# Nanobody variants against a site-specific integrase from Actinomycetes

Target integrase: MTSLAPIMQGFFTERLTGRRASRHTVAAYRDTFRLLLHYTQTELGHPPAALDLADIDADLVGGFLDHLQAGRNNSIATRNARLAAIHSLFGYAALRCPEHALLIQRVLAIPKSAAMSPTCAS

Starting nanobody (numbered sequentially along the chain): QVQLQESGGGLVQAGGSLRLSCTTSGFTSDLNLLSWFRQAPGEEREFVGRIWLKDDYTRYADSVKGRFTISRDNAKNTFYLQMNSLKTEDTAVYYCAAKDKITGLRYWGQGTQVTVSS

Folding the sequences together gives this model.
């Protein structure tokens, strides 16, 4: 069983620090993960501290992105930026948690949204 | 690898009760949750309820809260959906689904028909 919180902490202290991510990138990723954790708690009903990595599966991530797009009027570009943050976290998780490879691959396989929205959203 | 089989569906009058079963087999030690979904003709599959296997915490769709209850019998590797105060709107094929805590893969049963007549 792999707890989510240590993976997220290691992502910021090891991956983003080691790659010298800009302050803007770090802040954007923290905001995405804060929103993801709130969505997950609402959908699953468990406190975020009790979450395991497997609780953040491809279906939940897809629902999260759809929820933000519909409920907070996120643009396609914002949706794709939030997906990029999640992909980056799970790319890190792949290096630290090889036993979860299939879970991780499914999250990484979530495609970016196309810029062909039929609405006038900008 | 994991196999699920629903049973207990059938015809029931409105206001009645029915208990569905979902029997699990195979490598079930890695399951982290079990969910019930339903699908009425011409409609999308709809979430009904979920139980987490580590602590038996449950969550239900608003449409069934207070009427449906999920429980389990670990000795029989079986989960139950107790459906009370049934309405014609509850008519659907009911599916159980389980999720592996390592891979995140979801496994589905074949479904059992529930028909609620007025």

All structures and outcomes below were predicted by computation, and none was measured in an assay.

(1) The I102F mutant was predicted to perform better than the starting design and became the baseline. In the binder's CDR3, Ile102 had hydrogen-bonded through its backbone to target His100. Phe102 instead lay against target Glu99 and His100, suggesting that a broad aromatic face suited this loop.

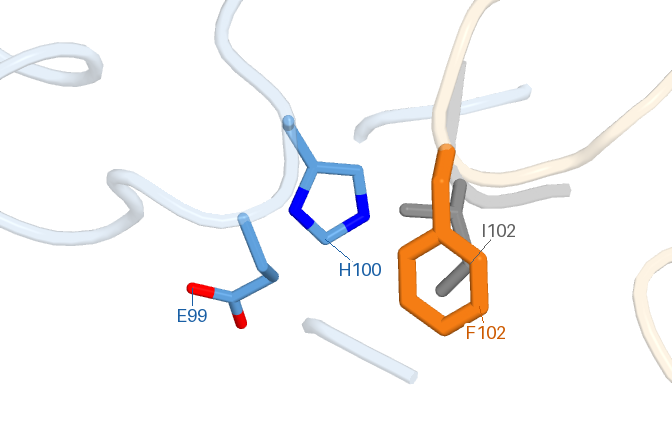
I102F beside target Glu99 and His100, with the old side chain gray, the new one orange and target residues blue. These views use one predicted model apiece and draw its polar contacts as dashes; the text counts only contacts that most of the models share.

(2) Together, R50Y and F102Q sharply lowered predicted affinity. Binder Arg50 had only grazed target Glu43 and Leu44, while Phe102 had covered target Glu99 and His100. No reliable bound structure emerged. Losing the ring at 102 may have mattered, but the swaps were not separated.

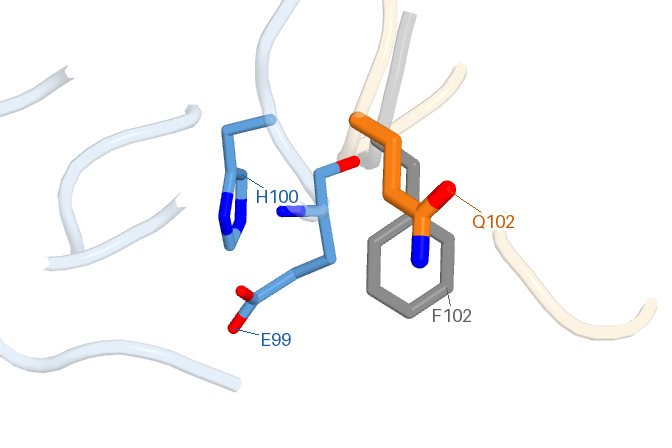
F102Q laid onto the earlier pose, near target Glu99 and His100.

(3) With R50V and R59S, binding was expected to be far poorer. Binder Arg59 had touched target Gly45 and hydrogen-bonded to the Thr42 backbone. The mutant could not be placed with confidence; both shorter side chains may have fallen short of the target.

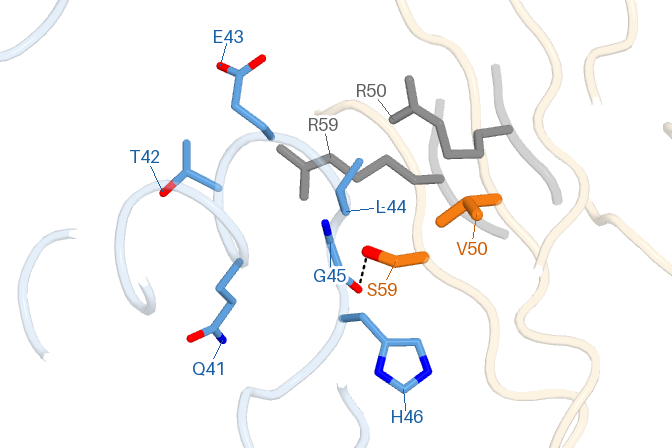
R59S and R50V beside target residues Gln41 to His46.

(4) The D55Y, Y57W and R106Q mutant was predicted to perform far worse than the baseline. Binder Asp55 had hydrogen-bonded to target His46, Tyr57 had lain along target Gly45 to Pro47, and binder Arg106 had formed salt bridges with target Asp57 and Asp59. Crowding or lost charge could explain the result, though the new arrangement was uncertain.

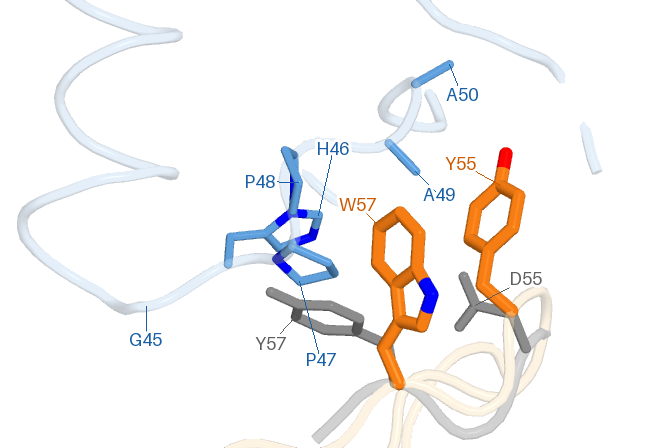
Y57W and D55Y beside target residues Gly45 to Ala50.

(5) Combining Y57Q, K99E and L105D greatly reduced computed affinity. Binder Lys99 had paired with target Asp57, and Leu105 had rested on target Leu102 and Arg106. No dependable pose remained, plausibly because two packing side chains were lost and Glu99 would have faced a like charge.

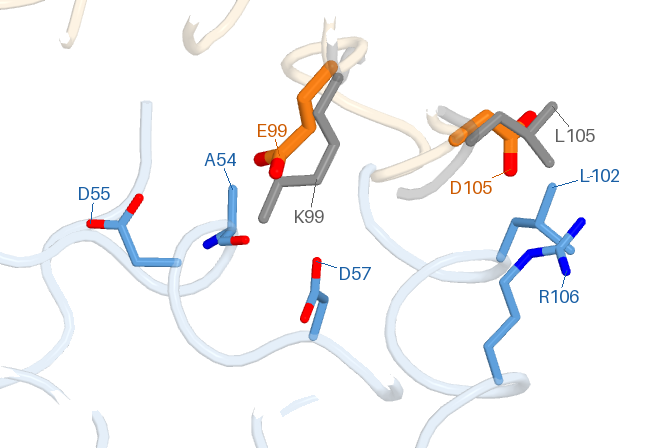
K99E and L105D laid onto the earlier pose, near target Asp57, Leu102 and Arg106.

(6) With N32Y, binding was expected to be comparable, and the swap was not kept. In CDR1, Asn32 had hydrogen-bonded to target Asp55. Tyr32 did so too, adding packing against target Met1, Ala54 and Asp55 and bonds to the latter two's backbone. Binder Arg106 lost its salt bridges, perhaps offsetting these gains.

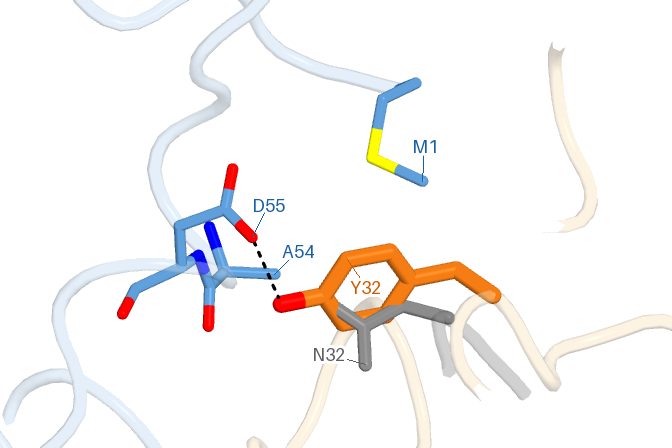
N32Y beside target Met1, Ala54 and Asp55.

(7) The N32Y, Y57F and L105I mutant was predicted to perform on a par with the baseline, which stayed unchanged. Binder Tyr32 again covered target Met1, Ala54 and Asp55. Phe57 kept its ring contacts but lost the bond to target Gly45, suggesting a dispensable hydroxyl. Ile105 touched only target Leu102, and binder Arg106 again lost its salt bridges.

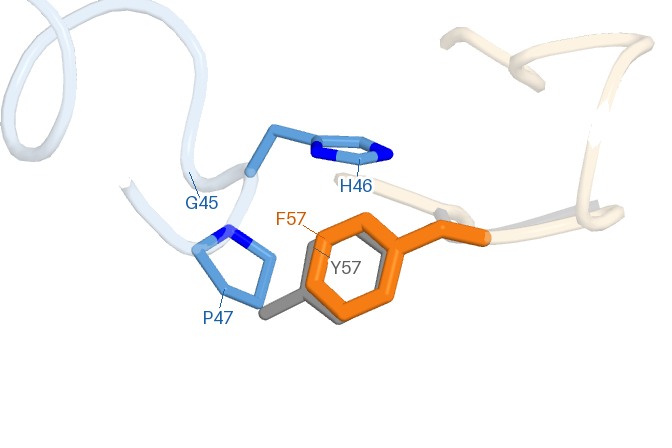
Y57F beside target Gly45, His46 and Pro47.

(8) G104F lowered predicted affinity by a wide margin. Binder Gly104 had just brushed target Leu103, and the mutant had no trustworthy placement. This position probably lacked room for a ring or needed glycine's backbone freedom.

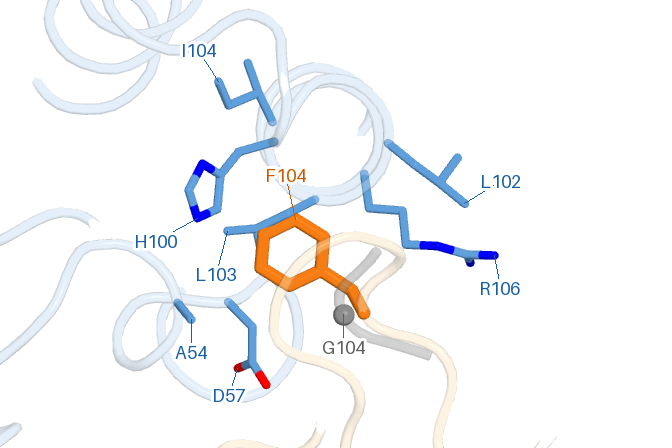
G104F laid onto the earlier pose, near target Asp57, Leu102 and Leu103.

(9) With T103F, binding was expected to be much poorer. Binder Thr103 had sat against target Leu102 and shared a main-chain hydrogen bond with target Leu103. The new contacts were unresolved, but a bulky ring may have prevented this close approach.

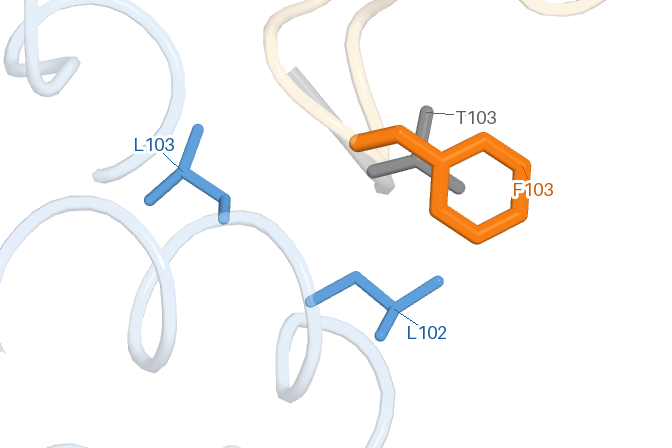
T103F beside target Leu102 and Leu103.

(10) The R59H mutant was predicted to match the baseline and was not retained. Binder His59 gave up arginine's bond to the target Thr42 backbone but leaned on target Leu44 as well as Gly45. That packing may have compensated, even though binder Arg106 also lost its salt bridges.

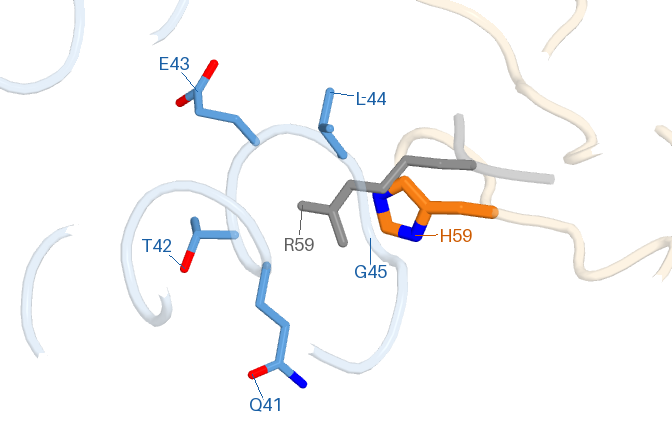
R59H beside target residues Gln41 to Gly45.

(11) K54G with T103N raised predicted affinity, and both swaps joined the baseline. Binder Lys54 had bonded to the target Ala50 backbone and paired with Asp52, whereas Gly54 merely grazed target Met1. Asn103 stayed against target Leu102, but its backbone bond moved from target Leu103 to Arg106, and binder Leu105 left target Leu102. The rearranged CDR3 contacts may have outweighed the losses at 54.

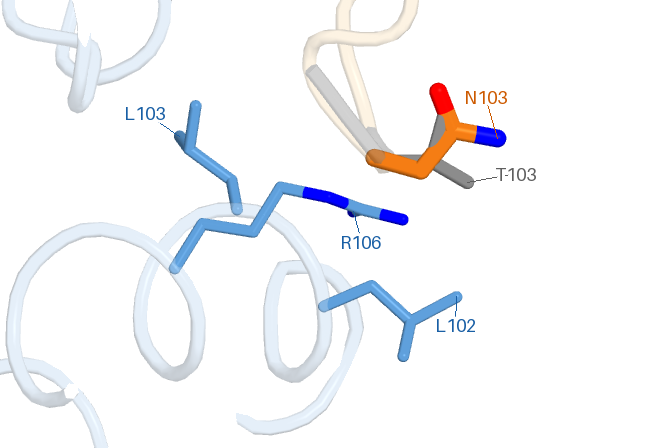
T103N beside target Leu102, Leu103 and Arg106.

(12) With D55E and R59K, binding was expected to be far poorer. Binder Asp55 had bonded to target His46, and Arg59 had touched target Gly45. Both charges were preserved, yet no convincing complex formed, pointing to side-chain length or shape at one or both positions.

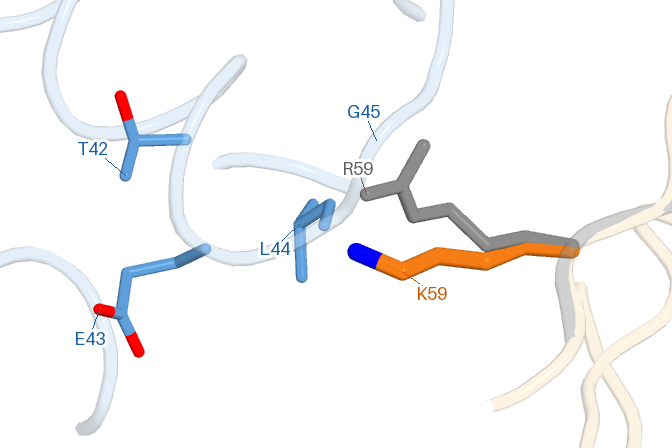
R59K laid onto the earlier pose, near target residues Thr42 to Gly45.

(13) The N103T mutant was predicted to perform far worse than the baseline. Binder Asn103 had engaged target Leu102 and Arg106, and the reversion left no reliable pose. Threonine had served alongside Lys54, so the need for asparagine appeared to depend on having glycine at 54.

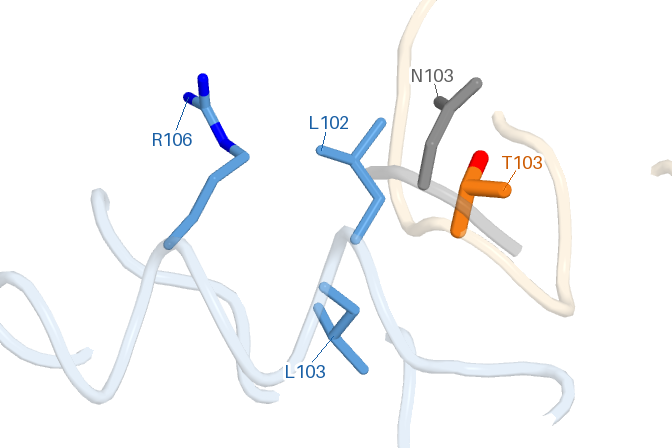
N103T beside target Leu102, Leu103 and Arg106.

(14) R50D, D55E and Y57F together steeply lowered computed affinity. Binder Arg50 had skimmed target Leu44, while Asp55 and Tyr57 had met target His46; the new contacts were uncertain. Phe57 had been tolerated in mutant 7, making the charge reversal at 50 or the D55E swap shared with mutant 12 likelier causes.

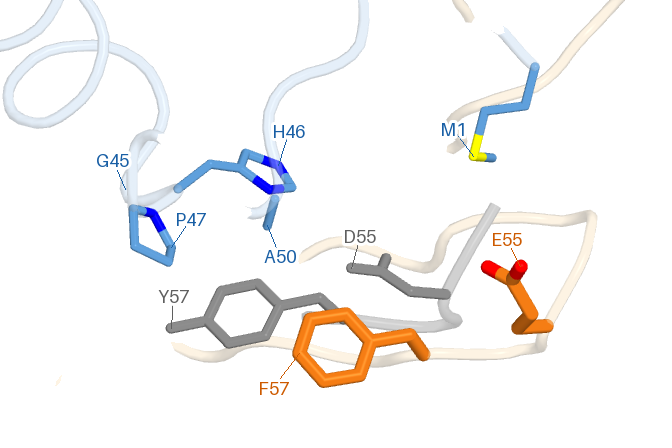
Y57F and D55E beside target Gly45, His46 and Pro47.

(15) With Y57R and R106Y, binding was expected to be much weaker. The swaps removed the binder's ring from target His46 and Pro47 and a positive charge from beside target Asp57 and Asp59. Either loss could explain why no clear binding mode remained.

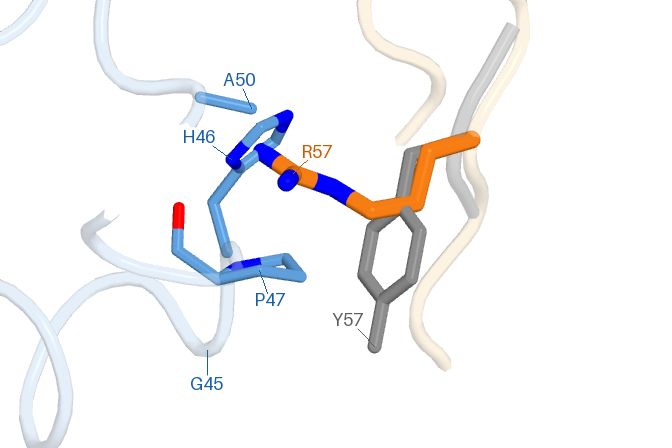
Y57R laid onto the earlier pose, near target Gly45, His46 and Pro47.

(16) The K99N and L105I mutant was predicted to fall far below the baseline. Binder Lys99 had bonded to the target Ala54 backbone and paired with Asp57, while Leu105 had touched target Arg106. The mutant's placement was uncertain. Since an earlier background had accepted Ile105, the lost charge was the more probable cause.

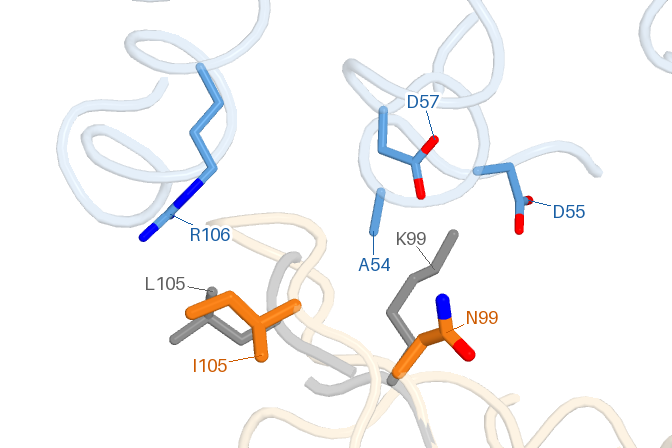
K99N and L105I laid onto the earlier pose, near target Ala54, Asp57 and Arg106.

(17) Combining L53S, G54K and N103D lowered predicted affinity. Neither residue at binder position 53 made steady contact, and Lys54 regained target Ala50 and Asp52. Asp103 still touched target Leu102 but lost the backbone bond to target Arg106, while binder Asn32 left target Ala54 and Trp52 lost its bond to target Asp55. These losses may have outweighed the restored lysine.

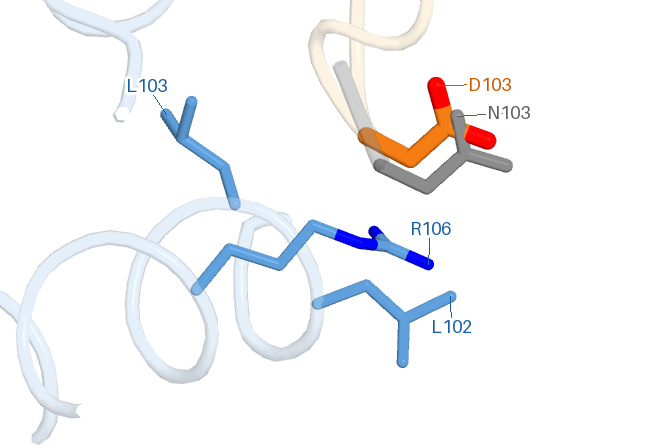
N103D beside target Leu102, Leu103 and Arg106.

(18) With L33Y, G54K and F102Y, binding was expected to be better, and all three entered the baseline. Binder Leu33 had scarcely reached target Asp55, whereas Tyr33 settled against target Leu44. Lys54 recovered its bonds to target Ala50 and Asp52. Tyr102 kept the ring contacts and added a main-chain bond with target Leu103. Elsewhere, binder Asn32 and Arg50 gained bonds to the target backbone, and Lys99 traded its bond to target Ala54 for a salt bridge with target Asp59. No single swap could be credited.

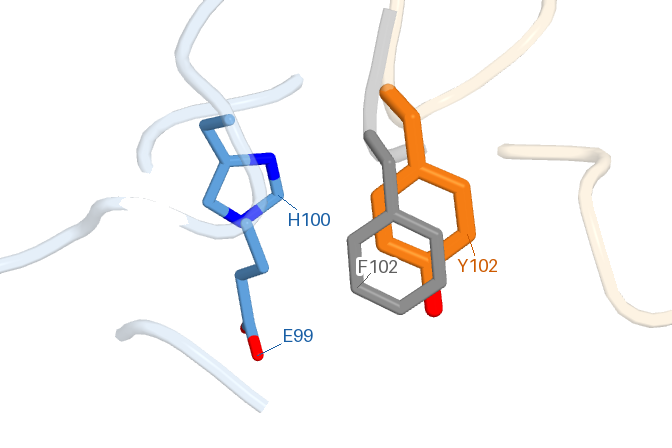
F102Y beside target Glu99 and His100.

(19) The K54V and K99Y mutant was predicted to perform far worse than the baseline. Binder Lys54 had paired with target Asp52, and Lys99 with target Asp57 and Asp59. No credible pose remained, probably because neutral side chains could not complement this acidic stretch.

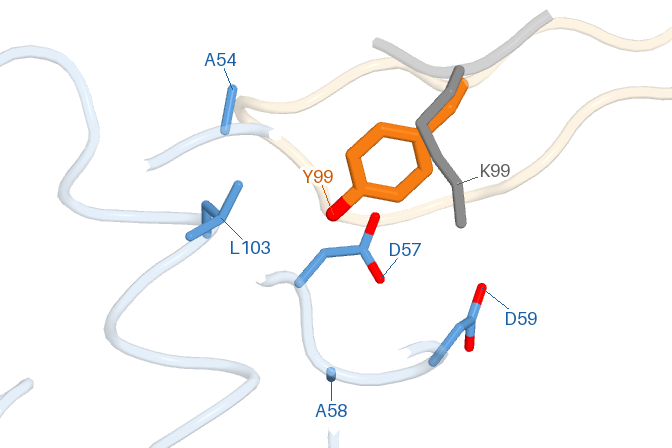
K99Y laid onto the earlier pose, near target Ala54, Asp57 and Asp59.

The best design overall was mutant 18: QVQLQESGGGLVQAGGSLRLSCTTSGFTSDLNYLSWFRQAPGEEREFVGRIWLKDDYTRYADSVKGRFTISRDNAKNTFYLQMNSLKTEDTAVYYCAAKDKYNGLRYWGQGTQVTVSS

It differed from the start by L33Y, I102Y and T103N and was predicted to bind far better, with moderate confidence in the modelled interface.

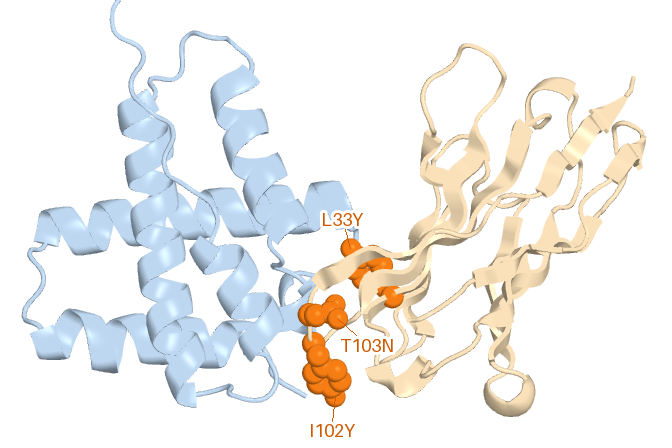
The final complex, with the target pale blue, the binder pale orange and side chains differing from the start as orange spheres.

The predictions favored a binder that met three parts of the target. The acidic stretch from Asp52 to Asp59 suited lysines at binder positions 99 and 54, although Lys54 was dispensable when Asn103 was present. The segment from Glu43 to Pro47 suited aromatic rings at binder positions 33, 52 and 57, with hydrogen bonds from binder Arg50 and Asp55. The loop and helix from Glu99 to Arg106 suited a CDR3 with an aromatic residue at 102, asparagine at 103, glycine at 104 and an aliphatic residue at 105.

The predictions disfavored bulky rings at binder positions 103 and 104, and Gly54 paired with Thr103. Every mutant that replaced binder Arg50, Asp55, Lys99 or Arg106 was also predicted to bind far worse, though these residues were only changed in combination with others.